# Recognition of a DUF3846 protein by a minibinder

The surface covered by the binder consisted largely of loops, with exposed phenylalanine and leucine side chains lying among charged residues and short stretches of helix. It belonged to a DUF3846 domain-containing protein from an unclassified Methylobacterium, and its partner was a 66-residue minibinder. All structures and outcomes were computed rather than measured, with each change judged from the modelled interface.

Target sequence: MPSGHVIIIHLDNRVTVEDTIEGEPGLGQVQKAVDGYVQIVHDFDTVMLTVDLMTYMDEESVRKLKPLPAVPFSQRCICFCNEEGKVEGRPFNLVATQLWAQALMRSGRKVPLPSGGVAMDDFLVGSVALLIGDGAIKGWQS

Starting binder: MSFSSKKSEKIKKKYMKIIIKQLKKLAEKNGLTFKSDDGIIVWPKLSKKEAIELASSINKEIKKLK

Predicted complex (target, then binder):
Amino acid sequence: MPSGHVIIIHLDNRVTVEDTIEGEPGLGQVQKAVDGYVQIVHDFDTVMLTVDLMTYMDEESVRKLKPLPAVPFSQRCICFCNEEGKVEGRPFNLVATQLWAQALMRSGRKVPLPSGGVAMDDFLVGSVALLIGDGAIKGWQS
Amino acid sequence: MSFSSKKSEKIKKKYMKIIIKQLKKLAEKNGLTFKSDDGIIVWPKLSKKEAIELASSINKEIKKLK
């Protein structure tokens, strides 16, 4: 059984899920997904595996994830983007930016507005990768 | 001093301007008031359809920055 997953948030609002490669905490998959030098997105520490995120996934990717409870459930993650993405003019990644905004709200770094949204002063571009699962994450923690 | 840092900030401002403009258009289309000043983006909750349309609109404009 693989010990974790790599969630890839593509530019066309498509989300795919891959199992981590045994003996490697997803590094090669992350580098391929972001196509270049990786950067960890600060304070993107959790992802909520909810119906909203799963609506962007194909059936194969949904099957790789455990059924979610009726109540939203957050999971620890490490988020990677391309270090040079903005300088290289890569496309804006709306889904990844929304997920990051949610993570910032869960950590208390951003306060939700009455509308239910959040004020952001930054955003993500290019394809983005999330590592989830203890086996995939612990190699990146210090 | 880093030239990459100056270039990154300039490009970020151009992205931000485009993103805010497209969010305002989406809000107006749905009869909602959108307010975003001083480089702050207000991220609304969006349906899948709205998210796809917004991303496409933003990236069409981002492509023009070349």
């Amino acid at each position: 059984m693989p010990s974790g997953h790599v969630i890839i948030i593509h530019l066309d609002n498509r989300v795919t899920v891959e199992d981590t490669i045994e003996g490697e905490p997803g590094l090669g998959q992350v580098q391929k997904a972001v196509d270049g030098y990786v950067q960890i997105v600060h304070d993107f520490d959790t992802v909520m595996l909810t119906v909203d995120l799963m609506t962007y996934m194909d059936e194969e990717s949904v099957r790789k994830l455990k059924p979610l409870p009726a109540v939203p459930f957050s999971q620890r993650c490490i988020c990677f983007c391309n270090e040079e993405g903005k300088v290289e003019g890569r496309p804006f990644n709306l889904v990844a930016t929304q997920l990051w905004a949610q993570a910032l709200m869960r950590s208390g770094r951003k306060v939700p507005l009455p509308s239910g949204g959040v004020a952001m002063d930054d955003f993500l571009v290019g394809s983005v990768a999330l590592l989830i699962g203890d086996g995939a994450i612990k190699g990146w923690q210090s | 001093m880093s030239f990459s840092s100056k270039k990154s900030e300039k490009i970020k401002k151009k992205y931000m301007k485009i993103i805010i403009k497209q969010l305002k258009k989406l809000a107006e289309k749905n009869g909602l008031t959108f307010k975003s000043d001083d480089g702050i983006i207000v991220w609304p909750k969006l349906s899948k359809k709205e998210a796809i349309e917004l991303a496409s609109s933003i990236n069409k404009e981002i492509k023009k920055l070349k």

The binder's first helix laid Tyr15, Met16 and Ile19 against target Phe123, while its Lys12 formed a salt bridge with target Asp122. Its second strand paired with the target backbone at Met120, and Trp43, in the following loop, lay against target Phe92, Leu94 and Met120. The second helix also covered Phe92 and Leu94. Each step made several replacements in the current lead, initially this starting design.

## The first helix and the loops facing it

The first step, Ser4→Asp/Tyr15→Ile/Ile52→Glu, was expected to reduce affinity greatly. Binder Tyr15 had hydrogen-bonded to the backbone of target Arg90 and rested against Phe123 and Val125. Isoleucine, shorter and without a hydroxyl, kept only Phe123, a plausible source of the decline. However, binder Asp4 also lost serine's faint contacts, and binder Lys48 lost its hydrogen bond to target Thr55. Glu52 still met target Asn13.

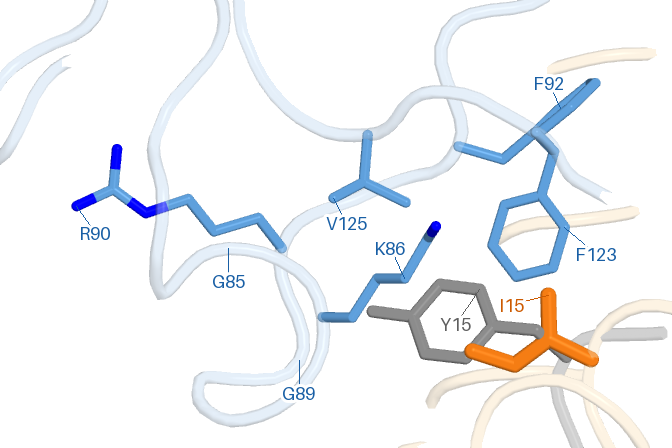
Tyr15→Ile near target Arg90, Phe123 and Val125, with the old side chain gray, the new one orange and target residues blue. In every panel, a dashed line is a polar contact in that particular model; a bond that most other predictions lack is treated as absent in the text.

Ile11→Arg/Asn59→Tyr gave a far poorer predicted binder, which could not be placed reliably on the target. Binder Ile11 had lain against target Lys86 and Val87, where arginine might have met charge repulsion. Binder Asn59 had hydrogen-bonded to the backbone of target Phe92, an arrangement that a much longer tyrosine might not reproduce. Either replacement could have been responsible.

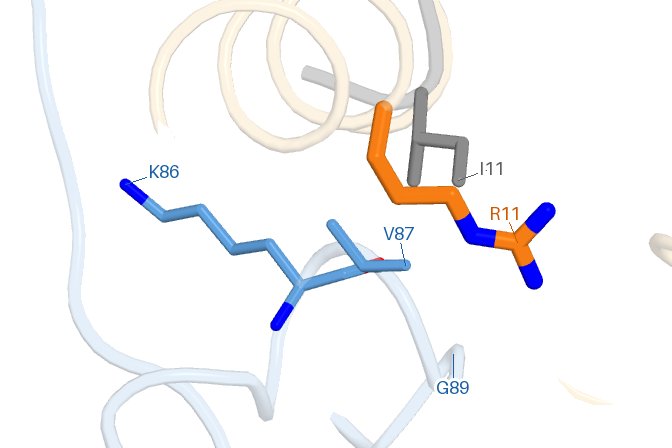
Ile11→Arg beside target Lys86, Val87 and Gly89.

With Lys12→Phe/Tyr15→Gln/Lys48→Leu, the design was predicted to bind much more weakly. Phe12 touched target Lys86 and Phe123 but gave up the salt bridge to Asp122 and a hydrogen bond to the Asp121 backbone. Gln15 only grazed the tyrosine's site, and Leu48 kept target Tyr56 without bonding to Thr55. Binder Ile11 also lost its contacts, so the damage appeared to be widely spread.

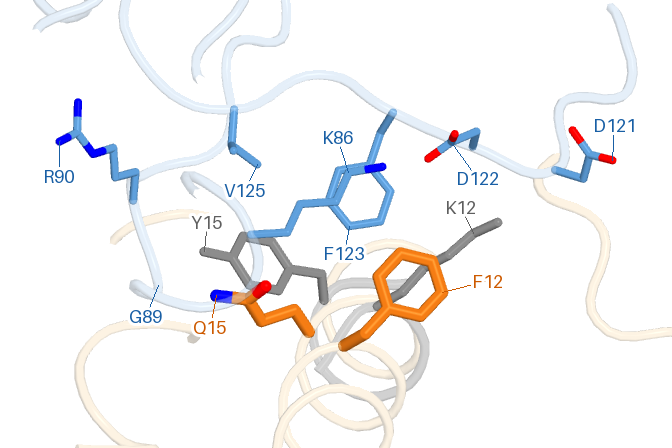
Tyr15→Gln and Lys12→Phe with target Lys86, Arg90, Asp121, Asp122 and Phe123.

Tyr15→Trp/Ala55→Tyr was predicted to destabilize the complex severely, and no dependable binding geometry emerged. Tryptophan preserved an aromatic surface but lacked the hydroxyl suited to the backbone of target Arg90. Binder Ala55 had already reached target Leu94 with just a methyl group, so tyrosine may have crowded that spot.

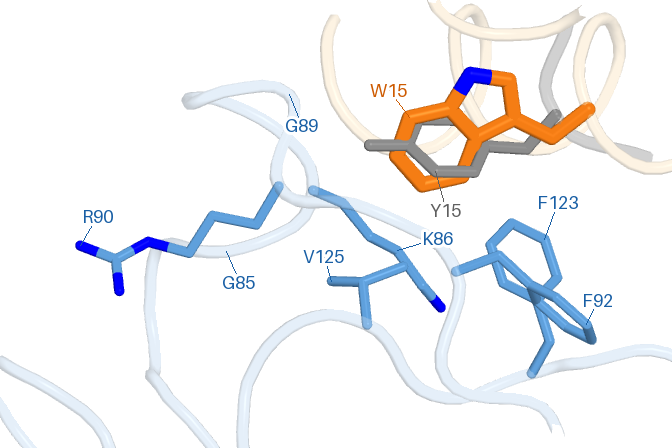
Tyr15→Trp among target Lys86, Arg90, Phe92, Phe123 and Val125.

## Charged contacts and the patch around target Phe92 and Leu94

The next step, Lys12→Glu/Leu46→Asn, was expected to reduce affinity. Reversing the charge at binder position 12 moved its salt bridge from target Asp122 to Lys86. Asn46 gave up leucine's nonpolar contact with target Leu94 and merely brushed Gln98. The strand pairing also shifted, with binder Ile40 taking over from Ile41 as the backbone partner of target Met120.

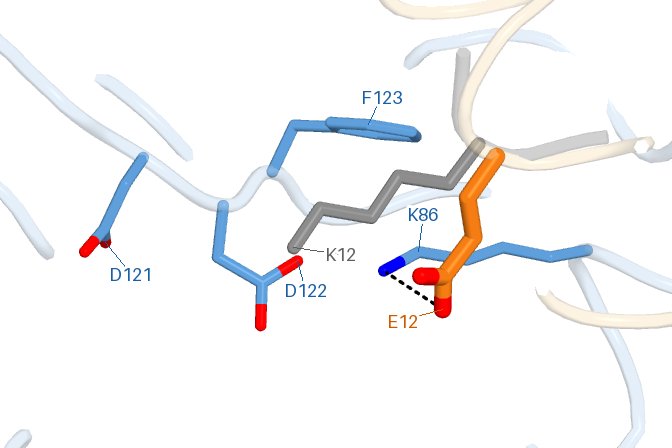
Lys12→Glu with target Lys86, Asp121, Asp122 and Phe123.

Lys12→Glu/Lys48→Glu left predicted affinity about unchanged and was not carried forward. Glu12 again paired with target Lys86, despite lying near the like charge of Asp122, while Glu48 largely withdrew from target Thr55 and Tyr56. Neither binder lysine therefore seemed indispensable. The comparison pointed to Leu46→Asn or the strand shift as the likelier liability in the preceding step, without isolating either.

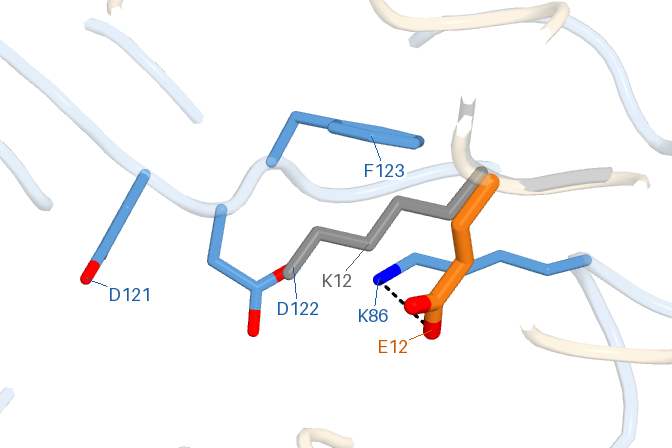
Lys12→Glu in the neighbourhood of target Lys86, Asp122 and Phe123.

Much weaker binding was predicted for Ser8→Phe/Leu46→Trp/Ile58→Met, whose position on the target remained uncertain. The original binder residues had skimmed target Val87, covered Leu94 and rested on Phe92, respectively. Two large rings and a more flexible chain may have disturbed that fit, but there were no trustworthy new contacts to confirm it.

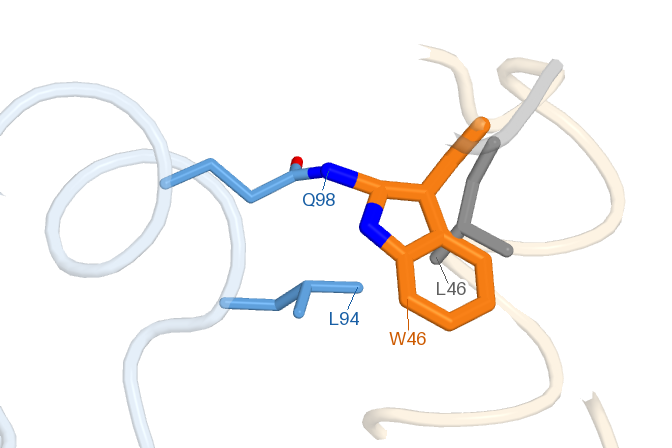
Leu46→Trp beside target Leu94 and Gln98.

Tyr15→Asn/Leu46→Phe/Lys48→Phe was expected to reduce affinity sharply, and it too yielded no reliable arrangement. Asparagine was probably too short to reach the backbone of target Arg90 while covering Phe123. The two phenylalanines added rigid bulk near target Leu94 and Tyr56, and their effects could not be separated from the loss of the tyrosine.

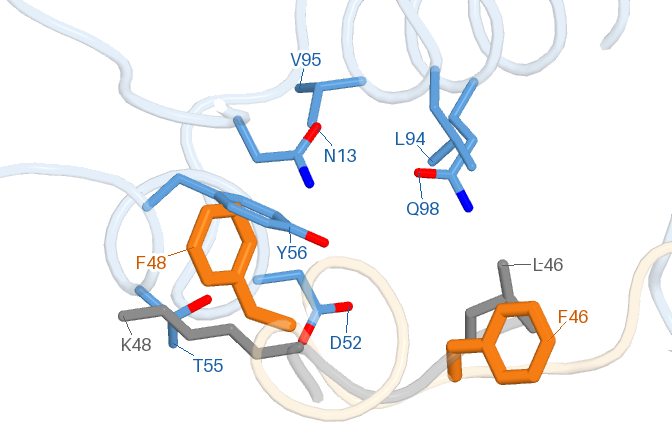
Lys48→Phe and Leu46→Phe, laid onto the earlier design's pose, with target Thr55, Tyr56, Leu94 and Gln98.

The combination Tyr15→Phe/Ile19→Pro/Pro44→Gly was a far poorer predicted binder, again without a settled orientation. Phenylalanine removed only the hydroxyl of Tyr15, but this was no clean test of its hydrogen bond. Proline, lacking a backbone amide hydrogen, could have broken the helix where binder Ile19 met target Phe92 and Phe123, and glycine could have loosened the binder's loop.

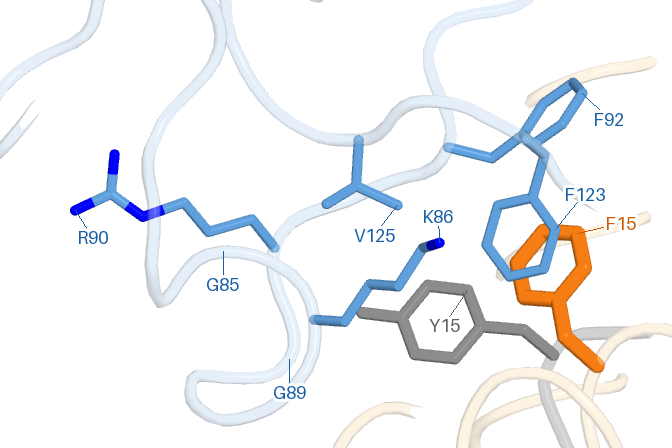
Tyr15→Phe with target Arg90, Phe92, Phe123 and Val125.

## The binder's strands and adjoining loop

Ile11→Met/Ile40→Trp was predicted to bind more tightly and became the current lead. Met11 kept target Lys86 but released Val87, and binder Tyr15 gained contact with Lys86. Trp40 lay only lightly against target Ala119 and Met120, whereas isoleucine had sat firmly on Ala119. A closer fit around Tyr15 may have helped, but the contacts did not clearly explain the gain or assign it to either replacement.

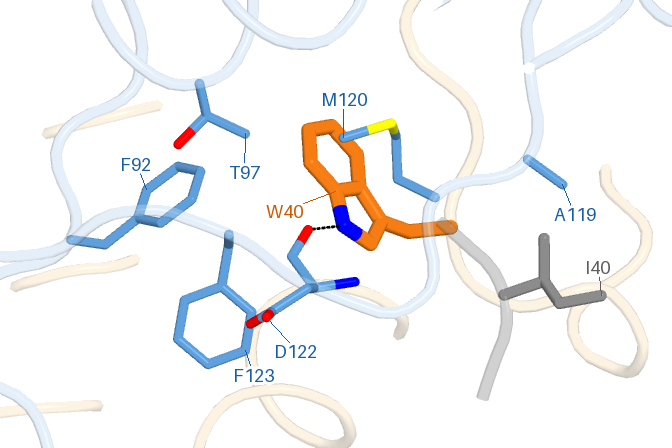
Ile40→Trp near target Ala119, Met120, Asp122 and Phe123.

Added to that design, Asn30→Tyr/Lys35→Ile/Lys45→Pro was expected to enhance affinity, and the result took over as the current lead. Ile35 just reached target Ser115, while binder positions 30 and 45 made no lasting contact before or after. Elsewhere, binder Trp40 gained target Asp121 and binder Val42 gained Ala119. The benefit may have been indirect, perhaps through a stiffer loop or the preference of isoleucine for strands.

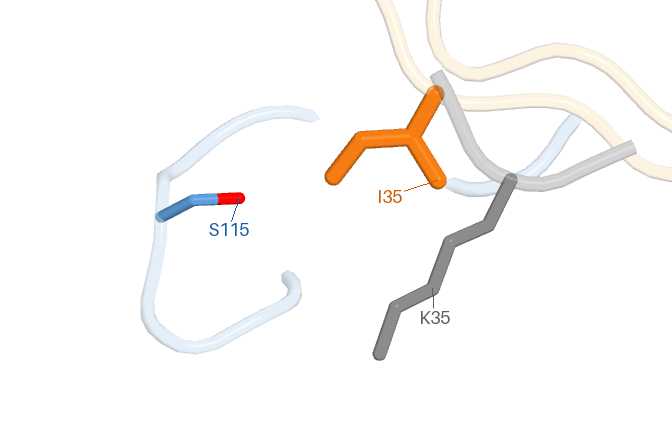
Lys35→Ile beside target Ser115.

Ser8→Glu/Val42→Asp was predicted to destabilize the complex relative to this new lead. Binder Val42 had nestled against target Leu113, Gly117, Val118 and Ala119. Aspartate kept only Leu113 of these and added a hydrogen bond to Ser115, which may not have repaid the cost of putting a charge on a nonpolar surface. Glu8 gained contact with target Lys86 and Val87, while binder Met16 lost Asp121.

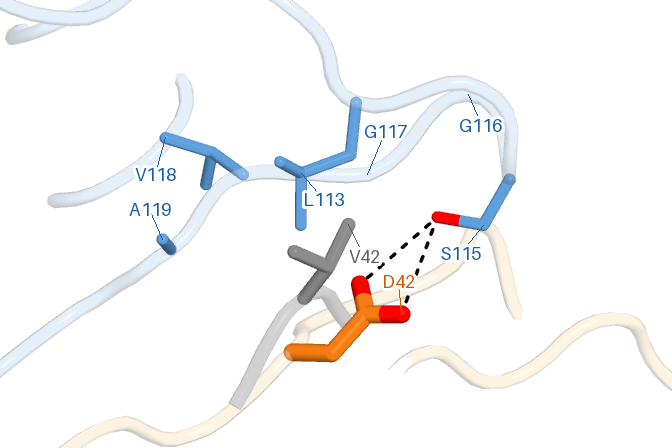
Val42→Asp against the target loop containing Leu113, Ser115, Val118 and Ala119.

Trp43→Met/Ala55→Ser made a poorer predicted binder. The broad ring of Trp43 had spanned target Phe92, Leu94 and Met120. Methionine retained Met120, reached Thr97 and Gln98, and formed a backbone hydrogen bond with Val118, but left Phe92 and Leu94. Ser55 likewise left target Leu94 and hydrogen-bonded to Asn13. Reduced coverage of the hydrophobic patch was a likely cause, although binder Lys12 also lost its salt bridge.

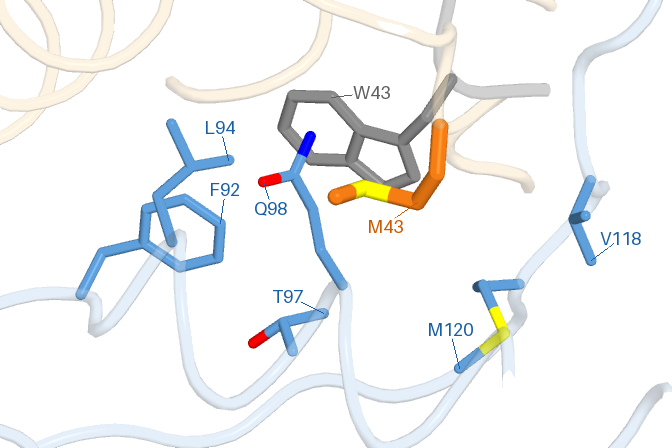
Trp43→Met with target Phe92, Leu94, Thr97, Gln98 and Met120.

For Thr33→Glu/Ile41→Phe/Pro44→Leu, the prediction was weaker binding. Phe41 preserved the backbone pairing with target Met120 and added packing against it, while Glu33 and Leu44 made no persistent target contact. However, binder Trp43 lost Met120, and binder Val42 lost Val118 and Ala119. The larger ring or the removal of proline may have displaced these neighbours.

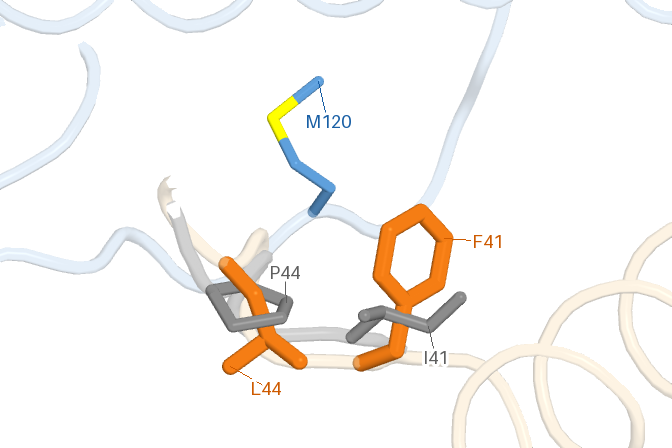
Ile41→Phe and Pro44→Leu with target Met120.

Ser2→Gly/Ser8→Glu/Trp43→Val was expected to reduce affinity. Like methionine, valine met target Gln98 and Met120 and bonded to the Val118 backbone, yet failed to cover Phe92 and Leu94. Binder Val42 again lost part of its packing. Gly2 stayed clear of the target and Glu8 again lay against target Lys86 and Val87, leaving the missing indole as a plausible, though not isolated, cause.

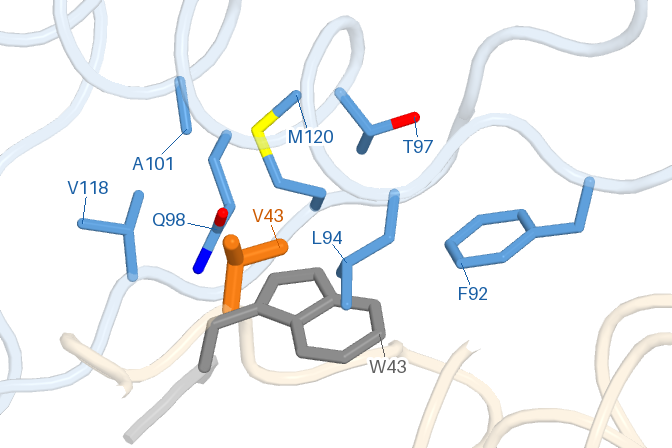
Trp43→Val among target Phe92, Leu94, Gln98, Val118 and Met120.

Together, Ile41→Phe/Val42→Asp were predicted to destabilize the complex. Phe41 again leaned on target Met120 while binder Trp43 lost it, this time with Pro44 intact, which suggested competition between the two rings. Asp42 once more exchanged much of valine's packing for a hydrogen bond to target Ser115. More distant contacts, of binder Met16 with Asp121 and binder Ile52 with Asn13, also disappeared.

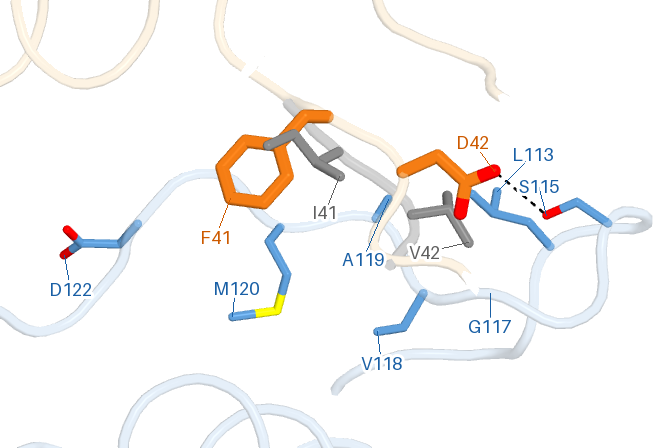
Val42→Asp and Ile41→Phe beside target Leu113, Ser115, Ala119 and Met120.

## The backbone around target Arg90

Tyr15→Leu/Val42→Ile/Ile62→Gln was predicted to bind far more weakly than the current lead. Leu15 touched target Phe92 and Phe123 but lost Lys86, Gly89, Val125 and the hydrogen bond to Arg90. Ile42 retained target Leu113 and Ala119 only. Gln62 formed hydrogen bonds to the target backbone at Arg90 and Phe92, while binder Asn59 lost its packing on Pro91 and Phe92. The new bonds apparently could not offset these losses.

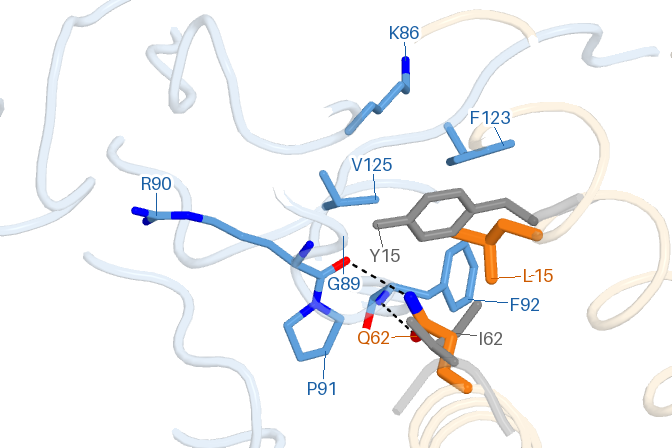
Tyr15→Leu and Ile62→Gln with target Arg90, Pro91, Phe92 and Phe123.

## The interface as a whole

The best design carried Ile11→Met/Ile40→Trp together with Asn30→Tyr/Lys35→Ile/Lys45→Pro. It was predicted to bind far more tightly than the starting design, and its interface was modelled with confidence.

Final binder: MSFSSKKSEKMKKKYMKIIIKQLKKLAEKYGLTFISDDGWIVWPPLSKKEAIELASSINKEIKKLK

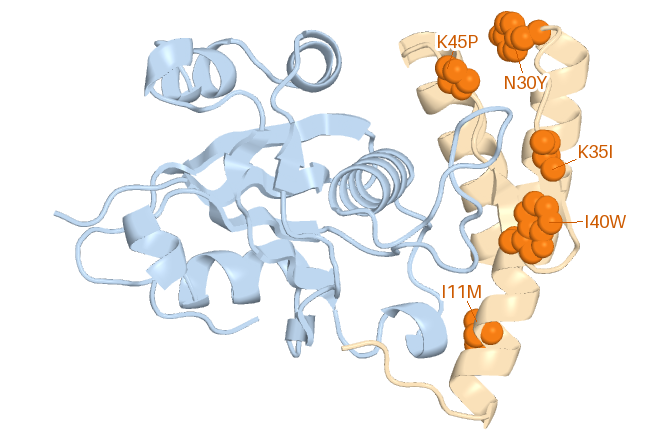
The final complex, with the target pale blue, the binder pale orange and side chains that differ from the start shown as orange spheres.

The predictions favored a binder that covered target Phe92, Leu94 and Phe123 with nonpolar side chains and hydrogen-bonded to the nearby backbone. Tyrosine at binder position 15 did both, and every design lacking it fared far worse, although each carried other replacements too. Binder Met16, Ile19, Leu54, the small Ala55 and Ile58 extended the hydrophobic cover, and Asn59 supplied an amide for the backbone of target Phe92.

Along the binder's strand and loop, the predictions favored isoleucine at 41, paired with target Met120, a compact nonpolar valine at 42 and the broad ring of tryptophan at 43. Met11 with Trp40, and Tyr30 with Ile35 and Pro45, were favored as groups, while joint charge reversal at 12 and 48 was tolerated. Disfavored combinations included those with proline in the first helix, aspartate at 42, a smaller residue at 43, or aromatic bulk at 41, 46 or 55. New hydrogen bonds did not rescue predicted affinity in designs that gave up established packing.